User: The target is the Arm DNA-binding domain-containing protein from Hymenobacter.

Target sequence: MVTQFVLRTDKKDSVGRCPVHLVVYFDGVRLKCATGEKCKPADWNASRQEFRKSYPLPDDANALLARLTNDALAWWRKLRAEGEAPTVAGLRVALRPASVPEAVVVE

Starting nanobody, numbered sequentially: EVQLVESGGGLVQPGGSLRLSCTASGMEGSIISMGWYRQAPGNQRELAATITSGGTTKYADSVKGRFTISRDKNTVYLQMNSLKPEDTAVYYCHLALRLNEYFDVQYWGQGTQVTVSS

Backbone model:
């Protein structure tokens, strides 16, 4: 399994911000996950795959990126321990967006 | 899970024709595009042709005018005419899906060999 963060400069908005996506590759599948973060290219460090200090709340944003990577790795390790094959559905569950808490959907 | 079933590859003489097909099954979400990538020995995988759900096509410059992509629901076809030795490659069916607002996914098939040789 290979993971990386990609700044989508081909998806630039009207104020010059580009979305950051997590890309996960396994078994001939390439899953892209929206992180919910977007920045101008100047705020992105492509070699370190993280936000620069010029980005608003960069420590919180970089913690989000680290959490997504850790969730994917934990999911992958669990599958290896259980001898199970990875699936897109399983990875989607492991990569749930942090900004939408499961327990808050109440009415 | 998604499955891609490819067919139509083989050995053909220069100037000949082949028709590739690929059927997708087990899909969730909506199709963004289907198409074909190819990889010759020692080269990186490259796009040959793609067709969007809306019918928009795109071709690599090296195949324009010779290859025609078409789609019928979950099946994509590549008609390859006037084949040249440089078209020799493994051709991979490609599927792009929109799963929801957070997730897109791409799949590649196992590949089918196309060999153009006299």
């Amino acid at each position: 399994m290979v993971t990386q963060f990609v700044l989508r400069t081909d998806k630039k908005d009207s104020v010059g911000r580009c979305p950051v996506h997590l890309v996960v590759y396994f078994d001939g599948v390439r899953l892209k996950c929206a992180t919910g973060e977007k920045c101008k290219p100047a705020d992105w460090n492509a070699s370190r795959q993280e936000f620069r200090k010029s980005y608003p709340l960069p420590d919180d944003a970089n913690a989000l990126l680290a959490r997504l990577t850790n969730d994917a790795l934990a999911w992958w390790r669990k599958l290896r321990a259980e001898g199970e094959a990875p699936t897109v559905a399983g990875l989607r569950v492991a990569l749930r967006p942090a900004s939408v808490p499961e327990a808050v959907v109440v009415e | 899970e998604v499955q891609l079933v490819e067919s139509g590859g083989g050995l053909v003489q220069p100037g000949g024709s082949l028709r590739l097909s690929c059927t997708a099954s087990g899909m969730e979400g909506s199709i963004i595009s289907m198409g074909w990538y190819r990889q010759a020995p020692g080269n990186q995988r490259e796009l040959a042709a793609t067709i969007t759900s809306g019918g928009t096509t795109k071709y690599a410059d090296s195949v324009k005018g010779r290859f025609t992509i078409s789609r019928d629901k979950n099946t994509v076809y590549l008609q390859m005419n006037s084949l040249k030795p440089e078209d020799t490659a493994v051709y991979y069916c490609h599927l792009a899906l929109r799963l929801n607002e957070y997730f897109d996914v791409q799949y590649w098939g196992q590949g089918t060999q196309v060999t153009v040789s006299s």

Advisor: All structures here are modeled, so every effect on binding is a prediction rather than a measurement.

User: What does Y107->H do? In the binder's CDR3, Y107 rests against target V29 and V88.

Advisor: This candidate is expected to be a much weaker binder. It has no reliable pose, possibly because the smaller, more polar histidine covers those valines poorly.

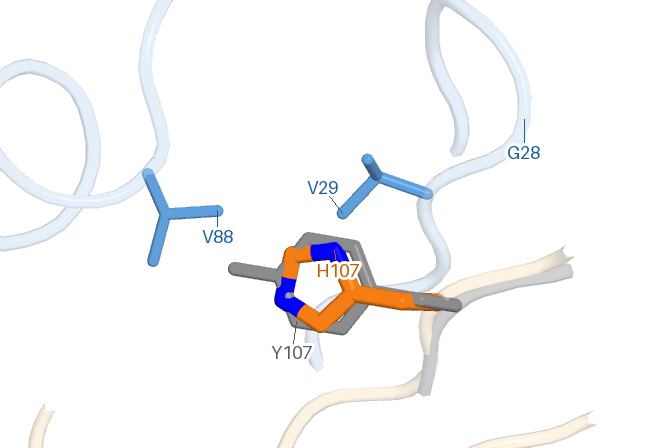
Y107->H overlaid on the earlier pose, with the old side chain gray, the new one orange, and target G28, V29 and V88 blue. Throughout, dashed lines are the polar contacts of just the one model drawn; a bond that most other predictions lack is treated as absent in the text.

User: And N100->D, where the CDR3 asparagine only grazes target R92?

Advisor: It is expected to be a stronger binder and becomes the baseline. D100 forms a salt bridge with that arginine, so the gain likely comes from adding an opposite charge without adding bulk.

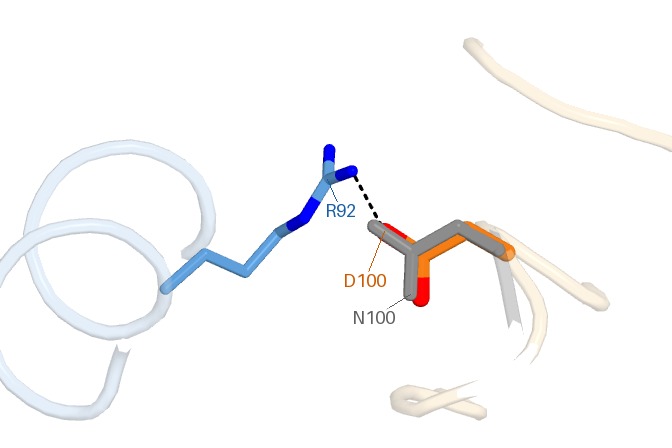
N100->D beside target R92.

User: What about Y102->W, F103->Y, D104->E and Y107->G together in CDR3? Y102 and D104 make backbone hydrogen bonds with target A34 and K32, F103 contacts target L31, C33, R92 and L95, and Y107 covers the two valines.

Advisor: A much weaker binder is expected. No dependable pose emerges. Glycine strips away the ring at 107, but no single mutation can take the blame.

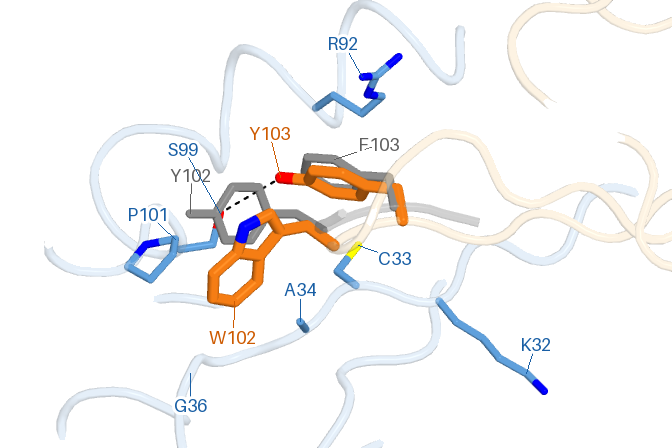
F103->Y and Y102->W near target K32, C33, A34 and R92.

User: How does F103->Y fare alone, in that patch around target L31 and L95?

Advisor: It too is expected to be a much weaker binder. Its placement is uncertain; the added hydroxyl may be costly in largely nonpolar surroundings.

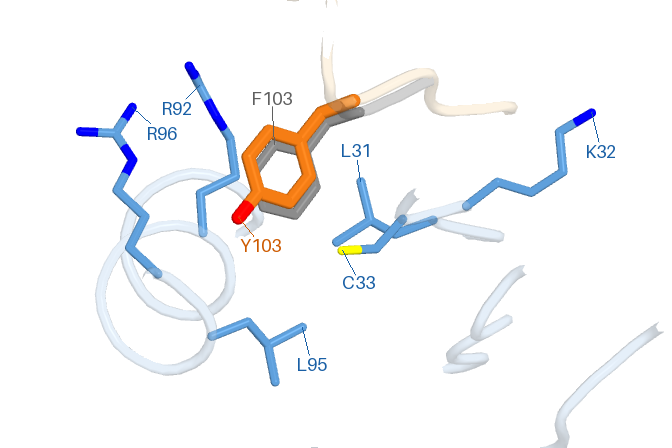
F103->Y among target L31, C33, R92 and L95.

User: Q106 in CDR3 lies against target R30, and their backbones hydrogen-bond. What does Q106->D do?

Advisor: The candidate is expected to be a stronger binder, so D106 joins D100 in the baseline. It keeps both contacts and adds salt bridges to target R30 and K32. These probably outweigh a new approach between two positive charges, binder R98 and target K11.

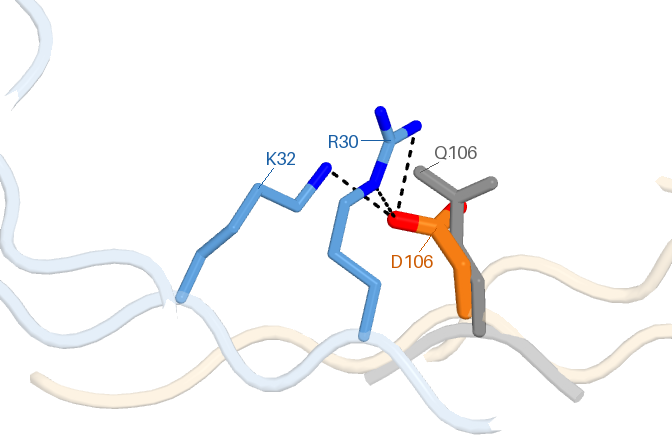
Q106->D with target R30 and K32.

User: What about F103->Y on this baseline, where F103 still contacts target L31, C33, R92 and L95?

Advisor: Here it is expected to be a weaker binder. Tyrosine keeps three of those contacts but loses target L95, while binder R98 moves away from target K11. Again, the hydroxyl seems a poor match.

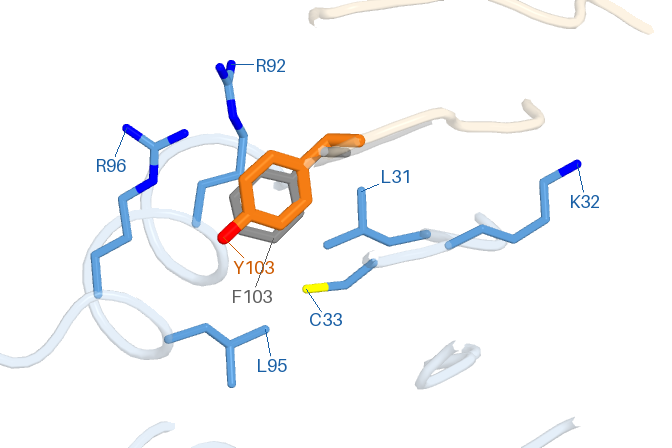
F103->Y with target L31, C33, R92 and L95.

User: Suppose E28->Y, D100->N, F103->I and D104->P are combined. E28 in CDR1 and D100 both form salt bridges with target R92, F103 sits in its patch, and D104 pairs with target K32.

Advisor: That combination is expected to be a much weaker binder. It lacks a convincing pose. Two negative charges disappear, and proline has no backbone NH to donate, though the individual effects cannot be separated.

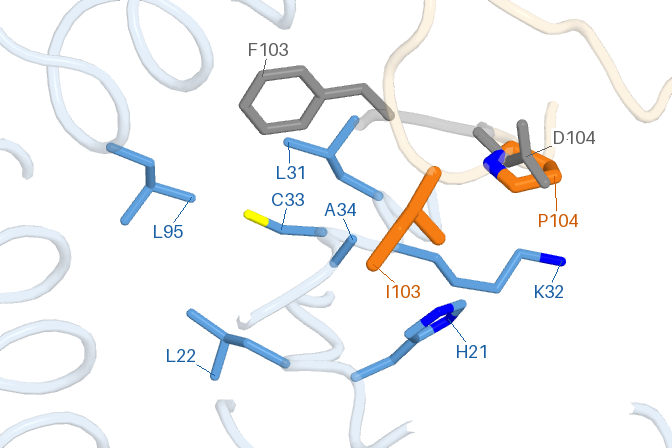
F103->I and D104->P overlaid on the earlier pose, near target L31, K32, C33 and L95.

User: And L99->Q, Y102->W, F103->Q and D104->Y? L99 in CDR3 leans on target R92, while the others line the target strand from L31 to A34.

Advisor: Expect a much weaker binder. The model cannot place it with confidence. Making two nonpolar contact residues polar may contribute, but all four mutations arrive together.

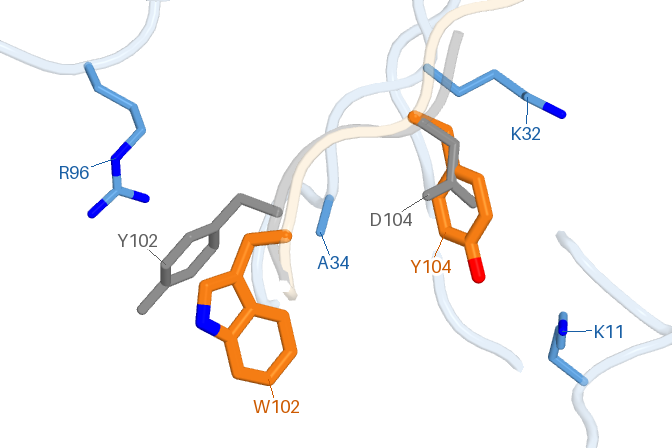
Y102->W and D104->Y overlaid on the earlier pose, near target K32, A34 and R96.

User: D104 both touches target K32 and bonds to its backbone. What happens with D104->T?

Advisor: It is expected to be a comparable binder, and the baseline keeps D104. Threonine retains the backbone bond but gives up the packing, suggesting that neither that packing nor the charge matters much here.

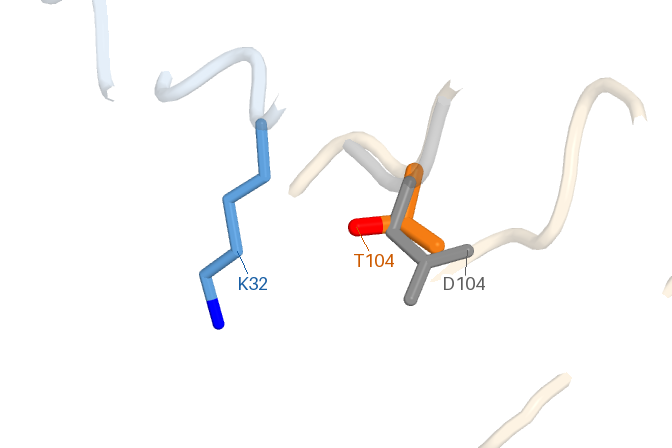
D104->T beside target K32.

User: What about L99->D, given that the leucine lies against target R92?

Advisor: This one is expected to be a much weaker binder. D99 still touches the arginine and forms a salt bridge with it, and binder V105 reaches target V88, but D100 loses its own bridge. The mutation apparently just relocates an ion pair while sacrificing a hydrophobic side chain.

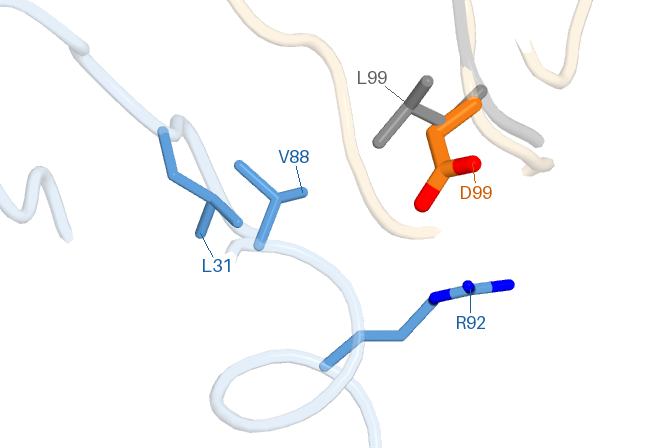
L99->D with target L31, V88 and R92.

User: And F103->I alone, replacing the ring that meets target L31, C33, R92 and L95?

Advisor: A binder of similar strength is expected, so F103 stays. Isoleucine keeps all but target L95. Elsewhere, binder V105 gains target V88, D104 stops packing against target K32, and R98 leaves target K11. Since tyrosine also loses the L95 contact, its penalty more likely reflects polarity or size.

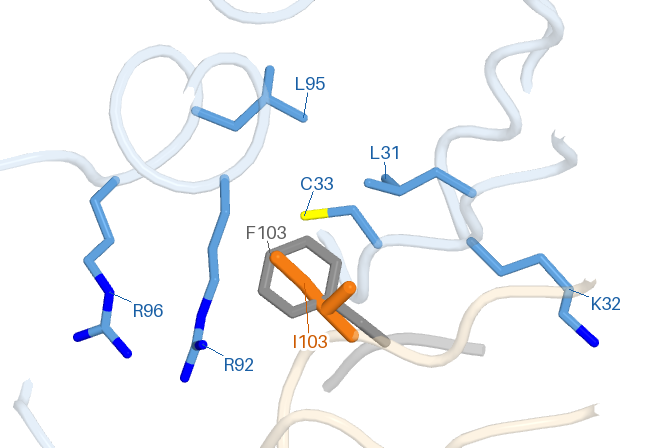
F103->I among target L31, C33, R92 and L95.

User: How does Y107->M fare, where tyrosine spans target V29 and V88?

Advisor: It is expected to be a weaker binder. Methionine holds only target V29, although framework residue E1 picks up contacts with target T87 and V88. The broad ring seems better shaped to cover both valines.

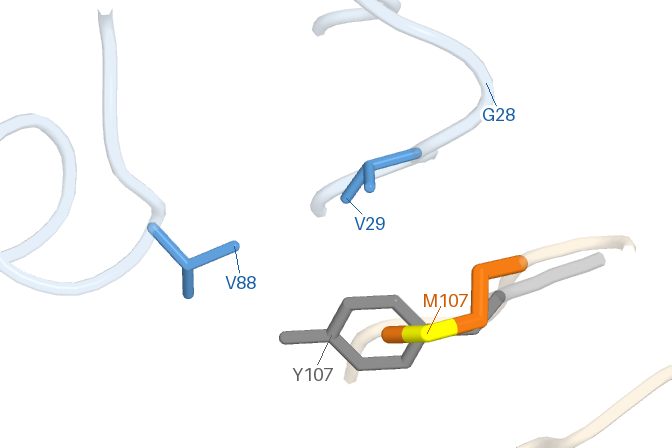
Y107->M near target G28, V29 and V88.

User: What does D104->Y do by itself, at the position paired with target K32?

Advisor: The expectation is a weaker binder. Both the backbone bond and the packing remain, and binder R98 moves away from target K11, so the contacts do not explain the decline.

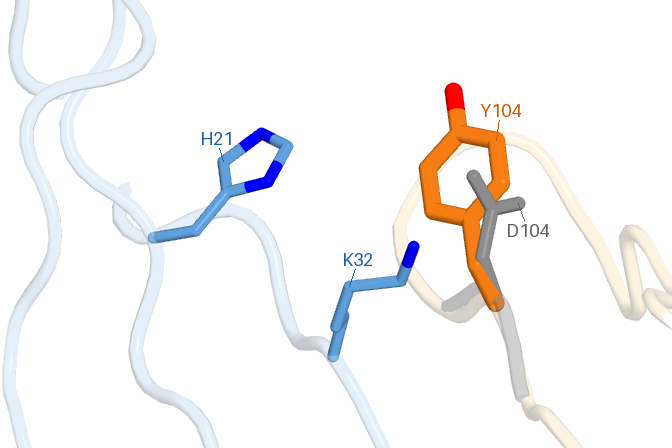
D104->Y with target H21 and K32.

User: V105 in CDR3 touches target L31. What about V105->F?

Advisor: That candidate is expected to be a much weaker binder. No trustworthy pose is found, perhaps because the ring is too bulky to let the two backbones pair.

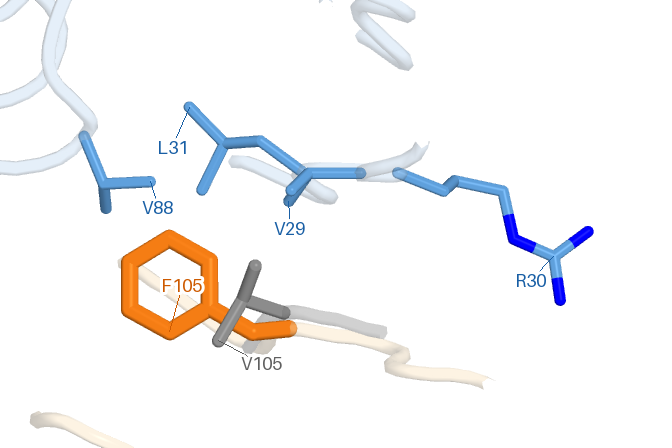
V105->F near target V29, R30, L31 and V88.

User: Consider E101->A, Y102->R, F103->I and D104->S in CDR3. E101 only brushes target A34, Y102 and D104 bond to the backbones of target A34 and K32, and F103 occupies its patch.

Advisor: This is expected to be a stronger binder, and all four mutations enter the baseline. Both backbone bonds persist, and R102 also hydrogen-bonds to the backbone of target L95 and rests on target P97. I103 contacts target L31, C33 and R92, while A101 has no stable contact. Binder V105 gains target V88, E28 loses its salt bridge, and R98 leaves target K11. Arginine's long reach plausibly helps, but no candidate isolates it.

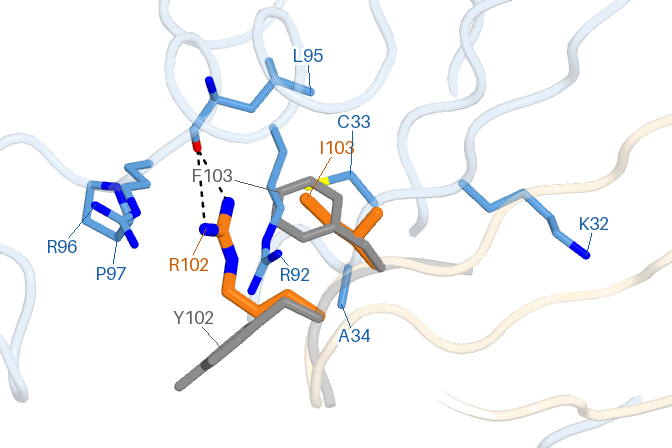
F103->I and Y102->R with target C33, A34, R92, L95 and P97.

User: S104 now makes only the backbone bond to target K32. What does S104->Y do?

Advisor: It is expected to be a weaker binder. Tyrosine keeps the bond and adds packing against the lysine, but binder I103 loses target R92. Tyrosine here is unfavorable on two baselines, so its bulk may be the problem.

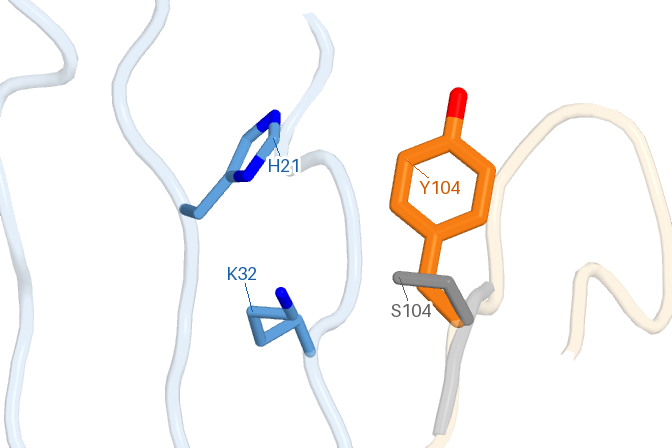
S104->Y with target H21 and K32.

User: And V105->M, with the valine now touching target L31 and V88?

Advisor: A much weaker binder is expected. Methionine keeps those contacts and adds target V29 and R30, but binder Y107 loses target V88. As with phenylalanine, the larger side chain probably crowds this spot.

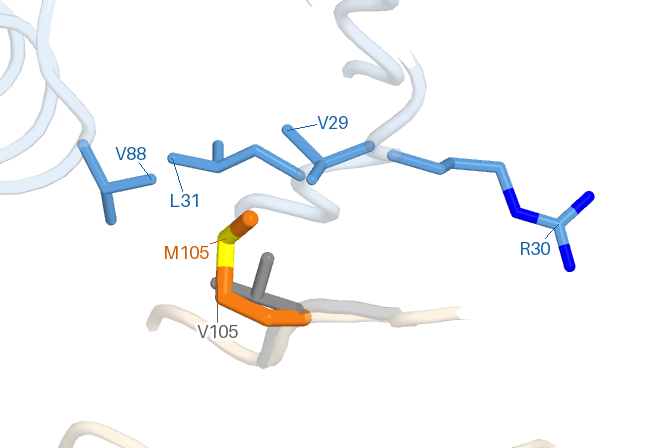
V105->M among target V29, R30, L31 and V88.

User: What about S104->D, restoring aspartate where serine bonds to the backbone of target K32?

Advisor: It is expected to be about as strong a binder, and S104 stays. The backbone bond remains its only contact, which supports the idea that charge adds little here.

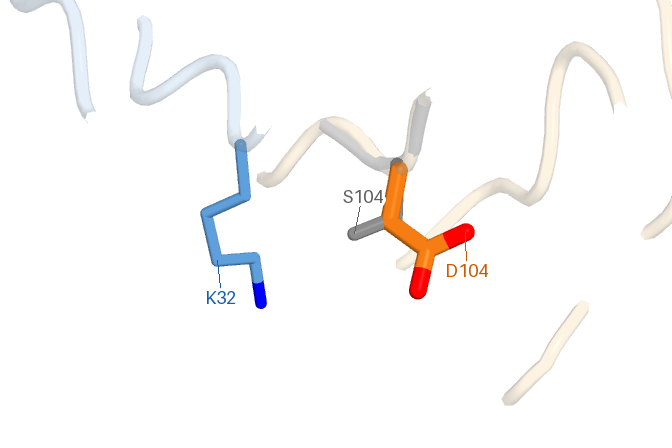
S104->D beside target K32.

User: Which design comes out best, and what does this target want from a binder?

Advisor: The best carries N100->D, E101->A, Y102->R, F103->I, D104->S and Q106->D. It is expected to be a much stronger binder than the start, and its interface is modeled with confidence.

Its sequence is: EVQLVESGGGLVQPGGSLRLSCTASGMEGSIISMGWYRQAPGNQRELAATITSGGTTKYADSVKGRFTISRDKNTVYLQMNSLKPEDTAVYYCHLALRLDARISVDYWGQGTQVTVSS

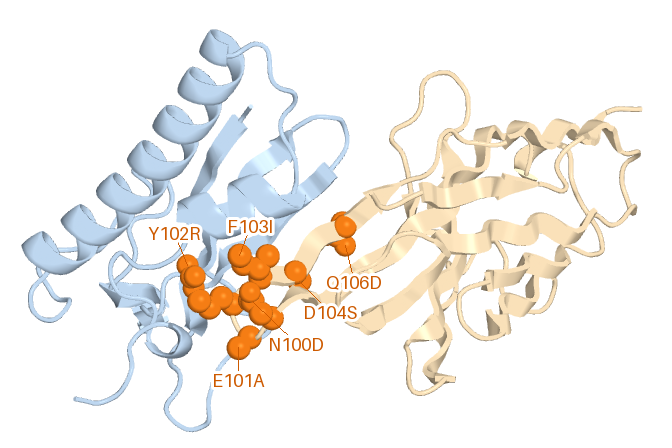
The final complex, with the target pale blue, the binder pale orange and side chains that differ from the start as orange spheres.

The predictions favor a CDR3 that runs along the target's strand, with binder positions 102, 104 and 106 bonding to the backbones of target A34, K32 and R30. They favor aspartate at 100, facing target R92, and at 106, facing target R30 and K32. Arginine at 102 may add a hold on target L95 and P97.

For packing, they favor leucine at 99, phenylalanine or isoleucine at 103, compact valine at 105, and tyrosine at 107 across target V29 and V88. Position 104 accepts small polar side chains: serine, threonine or aspartate.

They disfavor aspartate at 99, tyrosine at 103 or 104, larger residues at 105, and histidine or methionine at 107.